Redesigning a minibinder against a VapC toxin

The target was a type II toxin-antitoxin system VapC family toxin from Nocardioides.

Target sequence: MILVDTSVWIEHLRRTGSRAHREFRDLASRDPGAIAICEPIAMELLAGPTDPHIVRRIEDQLGTLEDLAIDAAQDFRAAAALGRAVRRGGQTVRSLSDCLIAAIAMRHDTTVWHCDEDYVRIAAVTDLRHRDLRSGP

Starting minibinder: MTAAELRNRKKKALLRRYLEIIYAEAKESGITGDALDDLVDEALRAASEFVDRVFDEHPGDADRAAEAVERAIADAESEVMRIIKSVLGR

The two are predicted to dock like this:
């Protein structure tokens, strides 16, 4: 299972031609059953567009994916701890939402695909498995 | 199950079936890049619109609408091939 972060979804939805766009398309083509979603990512994706037809299309597409369930008793506090750990390591995260996504991914033993420095910083101080798609072919 | 829940369940089922066929055909026929993106977008739109139309046309009879969607799932290969020809046959 691969949890595809909002930053990769945006490249796919905008068809940017980036590495993230191409890698997401290749994954979906090769193994569509491996793609996971979680509620914080869904929230970020559904919050962007204002056209209800676009919102509906995104919602329908996300509904075809495997959902990694959030655990409110654990994940929000784990996310806060991740934010503190990154600061103790001398960095900061730009988004506590990324900390929440990372916490969910680690609890589900799932790799995060992303284009966001936050996950690199989180992975420097945790066992987060991730794939940084910002660079390369 | 509510009528709304049944509609959503059947919509997800049809969408998943359409995507399964799209990706299998794309692999076999070498469809990639923007053409594949276009097929995926059209398949999602077509499946969603079909399900919404069928349920809207049978207010108060969600079971009848669900049966129509099940028939569309069973016939999905022919409809997806028609979509592929329409999008890529230009």

None of these binders was made or assayed, so every structure and outcome described here is a computed prediction.

The first mutant changed binder aspartate 37 to tyrosine. In helix 2, Asp37 formed a salt bridge with target Arg25 and hydrogen bonds to target His21 and, through the backbone, Arg15. The calculation strongly disfavored the substitution. No reliable bound structure emerged, perhaps because a bulky, uncharged ring suited this basic patch poorly.

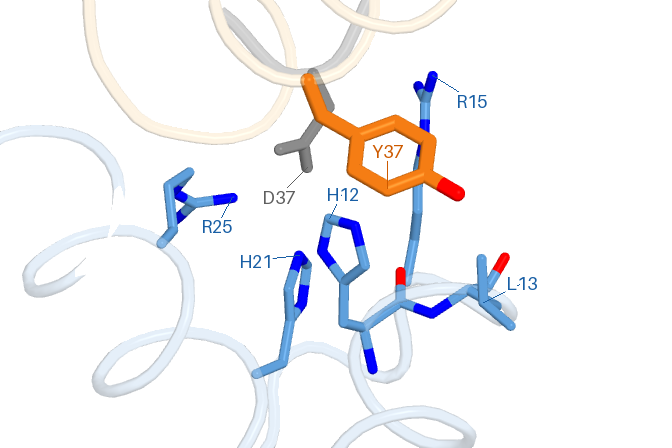
Aspartate 37 to tyrosine, overlaid on the earlier pose, with the old side chain gray, the new one orange, and target Arg15, His21, Arg25 and their neighbors blue. Throughout, dashed lines are the polar contacts of just the one model drawn; the text counts only contacts that most of the models share.

Next, binder alanine 62, in helix 3 and without lasting target contact, became proline. The calculation was essentially indifferent. Proline did not engage the target either, which probably explains the result, and the starting sequence remained the working design.

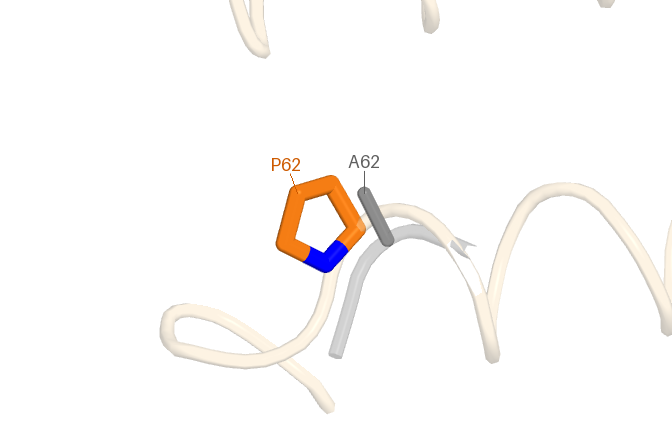
Alanine 62 to proline, with no target residue near enough to show.

In helix 1, binder lysine 11 was changed to methionine. Lys11 had a salt bridge to target Asp60 but also lay near the like charge of target Arg56. This mutant was disfavored. Methionine rested against Asp60, while binder Arg7 took over both the salt bridge and the proximity to Arg56. The lysine's charge may have been worth more than the repulsion cost.

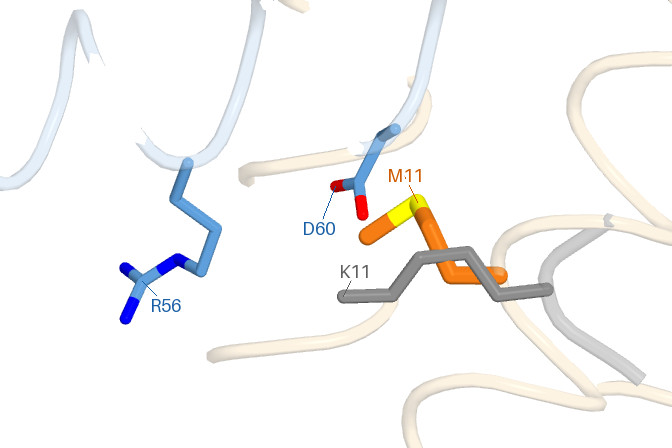
Lysine 11 to methionine, beside target Arg56 and Asp60.

The fourth mutant changed binder aspartate 37 to glutamate, lengthening the acid that met target Arg15, His21 and Arg25. It was favored by the calculation and became the working design. Glu37 kept the hydrogen bonds, lay against both arginines and made its salt bridge with Arg15 instead of Arg25, although binder Leu36 lost touch with Arg25. The extra methylene probably let the negative charge sit more comfortably among the basic side chains.

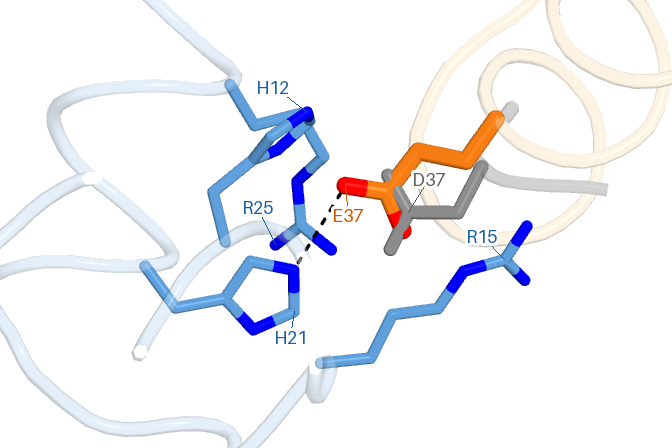
Aspartate 37 to glutamate, among target His12, Arg15, His21 and Arg25.

With Glu37 in place, binder lysine 10, a helix 1 residue with no persistent target partner, became methionine. The calculation disfavored it. Met10 had no partner either, but nearby contacts rearranged: binder Arg16, for example, lost its hydrogen bond to target Gly63 and gained a salt bridge to target Glu66. The effect was presumably indirect.

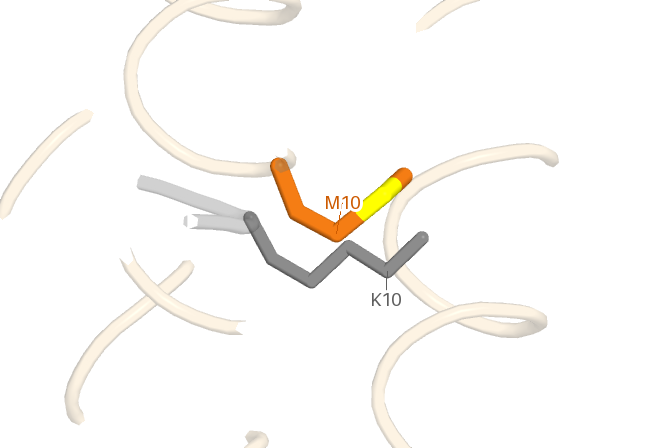
Lysine 10 to methionine, with no target residue in range.

Binder lysine 11, which in the working design only grazed target Asp60, was then changed to glutamine. The substitution was disfavored. Glutamine made similarly faint contact, and binder Arg16 lost its bond to target Gly63. Since charges attract over a distance, lysine may have helped even without a close salt bridge.

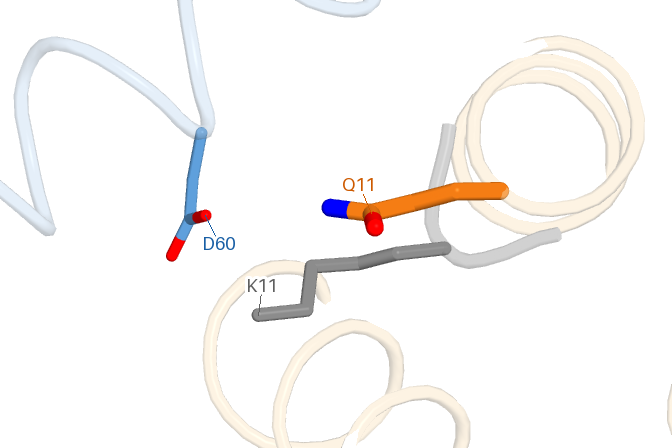
Lysine 11 to glutamine, near target Asp60.

Lysine 11 to methionine was then tried in the Glu37 binder, again replacing a light touch on target Asp60. Here it was strongly disfavored. Methionine settled against Asp60, and the salt bridge from binder Asp41 to target Arg57 disappeared. Closer nonpolar contact apparently could not replace a positive charge beside an acid.

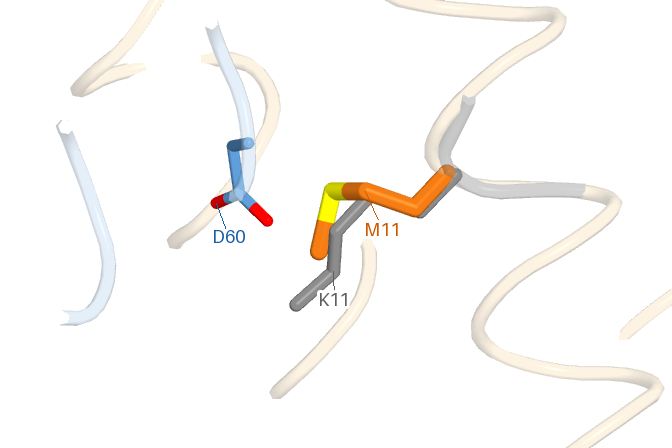
Lysine 11 to methionine in the Glu37 design, with target Asp60.

One position along helix 1, binder lysine 12, which leaned on target Gly63, became glycine. The calculation disfavored this mutant. Gly12 scarcely reached Gly63. Removing the side chain likely cost useful contact, and glycine's flexibility may also have weakened the helix.

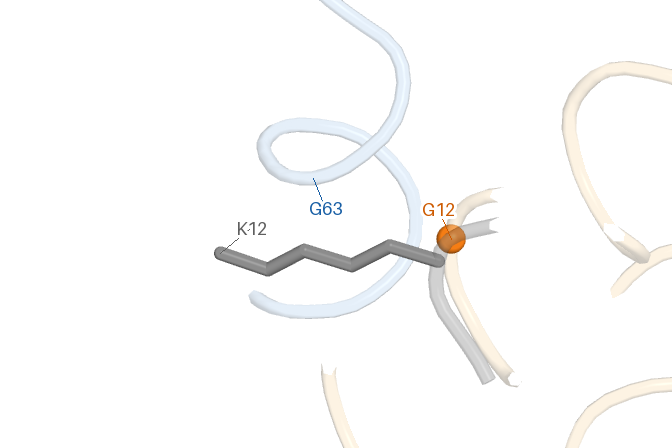
Lysine 12 to glycine, opposite target Gly63.

The next substitution was binder arginine 16 to histidine. From helix 1, Arg16 hydrogen-bonded to the backbone of target Gly63 and Thr64 and lay against Thr64. The change was strongly disfavored. Histidine held on to Thr64 but missed Gly63, and binder Leu15 parted from target Asp60. The short ring probably could not match arginine's reach and spread of hydrogen bond donors.

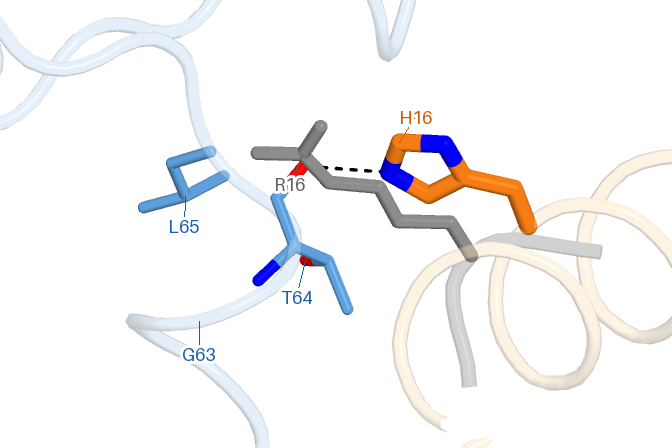
Arginine 16 to histidine, alongside target Gly63, Thr64 and Leu65.

Binder tyrosine 23, whose ring extended from helix 1 over target Ala28, Ser29 and Pro32, was changed to histidine. The calculation strongly disfavored the result. His23 retained only Ser29, the binder shifted on the target, and binder Lys12, Leu15 and Arg16 each lost an interaction. The larger ring may have been bracing the whole helix.

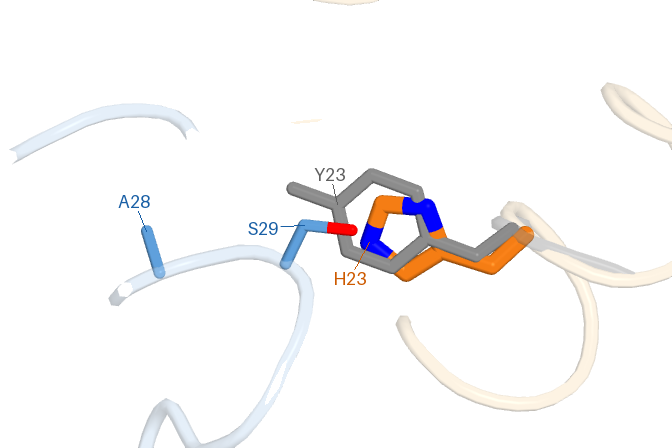
Tyrosine 23 to histidine near target Ala28 and Ser29, with the old binder overlaid on the new pose.

Another mutant changed binder arginine 16 to tyrosine, replacing the group bonded to the backbone of target Gly63 and Thr64. It was strongly disfavored, and the binder could not be placed with confidence. A rigid ring with a single hydroxyl seemed a poor stand-in for flexible arginine.

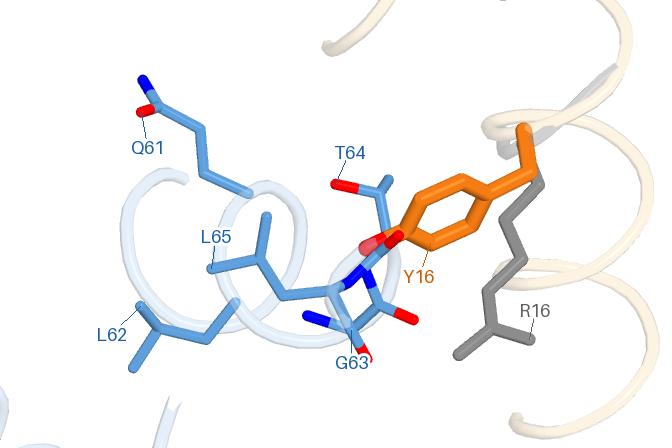
Arginine 16 to tyrosine, overlaid on the earlier pose beside target Gln61 through Leu65.

Binder arginine 16 to glutamate then reversed the charge facing that same stretch of target backbone. This too was strongly disfavored. Glu16 only brushed target Thr64, and binder Asp41 lost target Arg57, though binder Lys11 regained its bridge to target Asp60. A carboxylate cannot donate hydrogen bonds to backbone carbonyls, which likely accounted for the penalty.

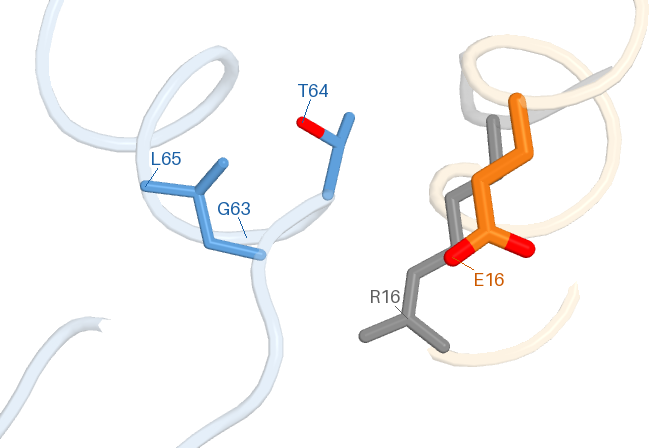
Arginine 16 to glutamate, with target Gly63, Thr64 and Leu65.

In helix 2, binder aspartate 38, a salt bridge partner of target Arg15, became threonine. The calculation strongly disfavored the substitution. Threonine hardly met Arg15 and other contacts were unchanged, pointing to the lost charge pair as the likely cause.

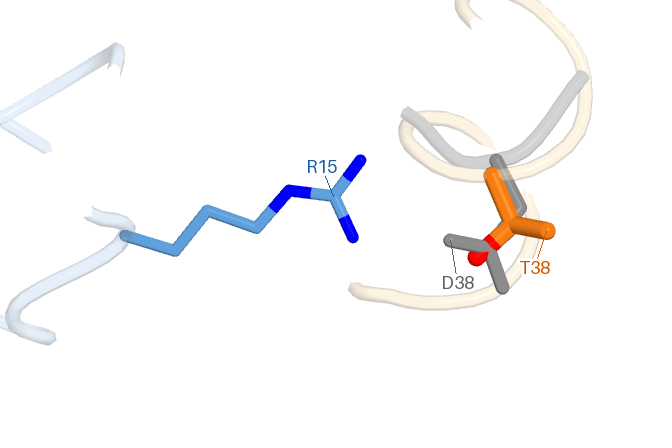
Aspartate 38 to threonine, next to target Arg15.

Its neighbor, binder glutamate 37, was changed to phenylalanine. Glu37 had engaged target Arg15, His21 and Arg25. The mutant was strongly disfavored and gave no trustworthy binding arrangement. As with tyrosine, an aromatic ring probably added bulk while removing the charge this patch preferred.

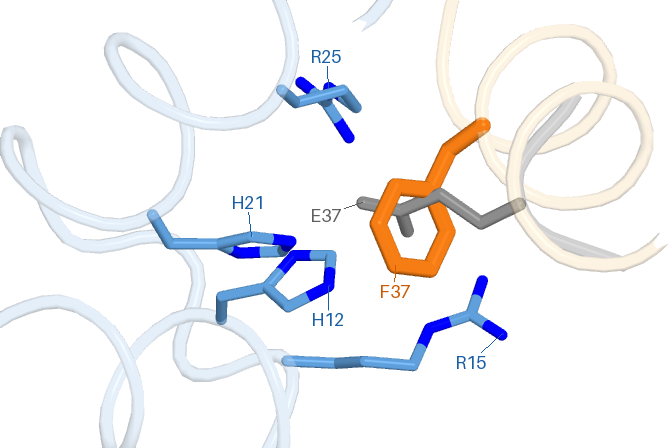
Glutamate 37 to phenylalanine, with target His12, Arg15, His21 and Arg25.

Binder lysine 12, still resting on target Gly63, next became phenylalanine. The calculation strongly disfavored it. With no dependable model of the complex, contacts offered no explanation, though a broad ring may have been hard to fit so near the target backbone.

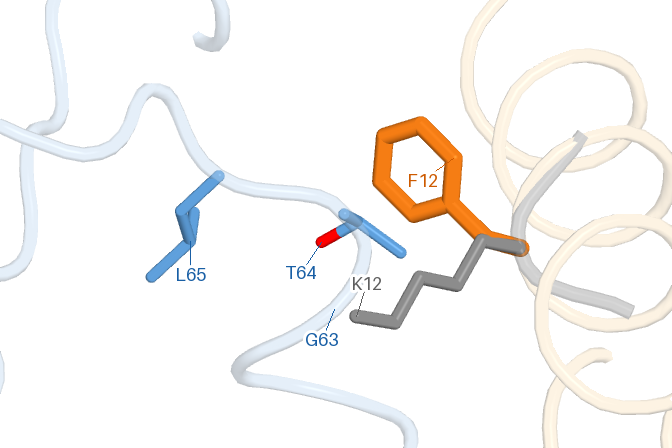
Lysine 12 to phenylalanine, overlaid on the earlier pose by target Gly63, Thr64 and Leu65.

Binder lysine 12 to arginine put a different basic group at the contact with target Gly63. This substitution was strongly disfavored. Arg12 kept that contact and binder Lys11 paired with target Asp60, but binder Arg16 lost its bond to Gly63, and both it and binder Leu19 lost their close fit to target Thr64. The larger head group may have crowded Arg16, one helical turn away.

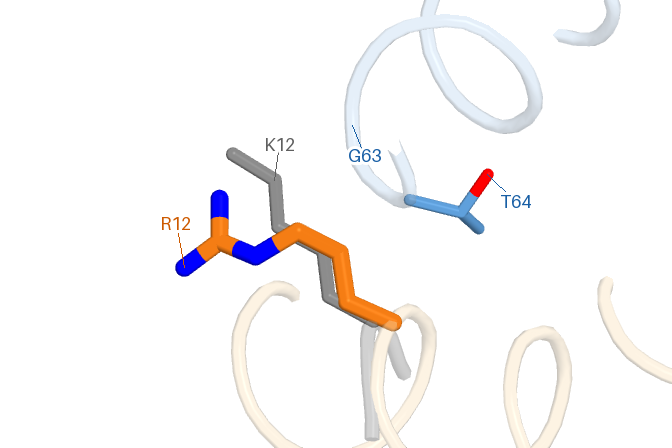
Lysine 12 to arginine, beside target Gly63 and Thr64.

In helix 3, binder glutamate 77, which had no stable contact with the target, became histidine. The calculation favored this mutant, and His77 joined Glu37 in the working design. Histidine also stayed out of the interface. Elsewhere, binder Asp41 bonded to target Gln61 and binder Leu44 met target Asp60 and Thr64, while binder Arg16 and Glu37 each lost a backbone hydrogen bond. These mixed changes did not clearly explain the gain.

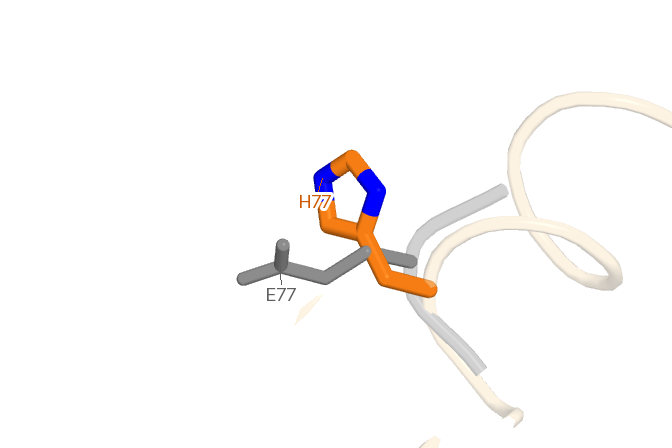
Glutamate 77 to histidine, with no target residue close enough to draw.

Binder lysine 12, now only skimming target Gly63, was changed to asparagine. The substitution was favored and carried forward. Asn12 sat against Gly63, the backbone hydrogen bonds of binder Arg16 and Glu37 returned, and the contacts just gained by binder Asp41 and Leu44 disappeared. A compact polar side chain plausibly filled the space without disturbing Arg16.

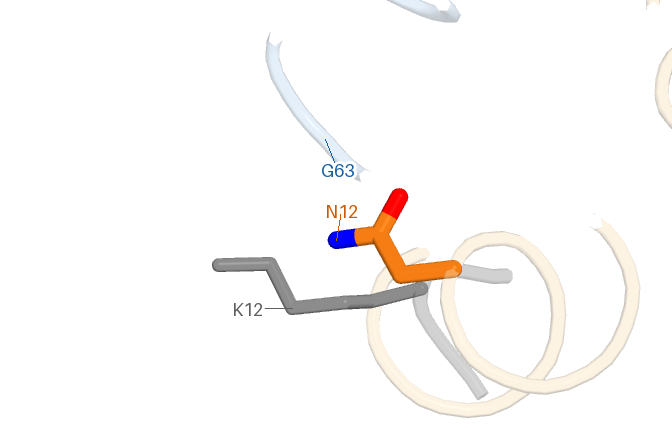
Lysine 12 to asparagine, facing target Gly63.

The best design overall combined aspartate 37 to glutamate, glutamate 77 to histidine and lysine 12 to asparagine. It was strongly favored over the start, and its interface was predicted with confidence.

Final sequence: MTAAELRNRKKNALLRRYLEIIYAEAKESGITGDALEDLVDEALRAASEFVDRVFDEHPGDADRAAEAVERAIADAHSEVMRIIKSVLGR

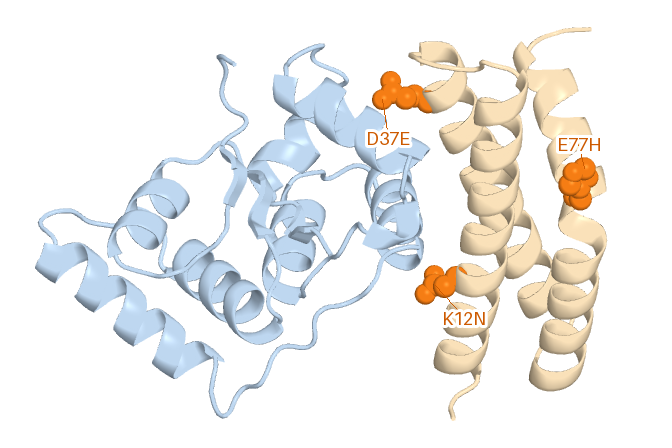
The final complex, with the target pale blue, the binder pale orange, and the substituted Asn12, Glu37 and His77 side chains as orange spheres.

Against this target, the predictions favored an acidic binder helix 2 facing the target's arginines. Glu37 paired with target Arg15 and Arg25 in the final model and outperformed aspartate, while Asp38 paired with Arg15. Binder Asp41 and Asp52 added salt bridges, Leu15, Leu19 and Leu44 supplied nonpolar contact, and Ser48 bonded to target Asp60, though none of these supporting positions was varied.

On binder helix 1, the predictions favored arginine at 16 to reach the target backbone around Gly63, tyrosine at 23 to cover target Ala28, Ser29 and Pro32, compact asparagine at 12, and positively charged lysine at 11. Away from the interface they preferred Lys10 and His77, for unclear reasons. They argued against aromatic rings at 12, 16 or 37, glycine or arginine at 12, an acid at 16, a smaller ring at 23, and removing the charge at 11 or 38.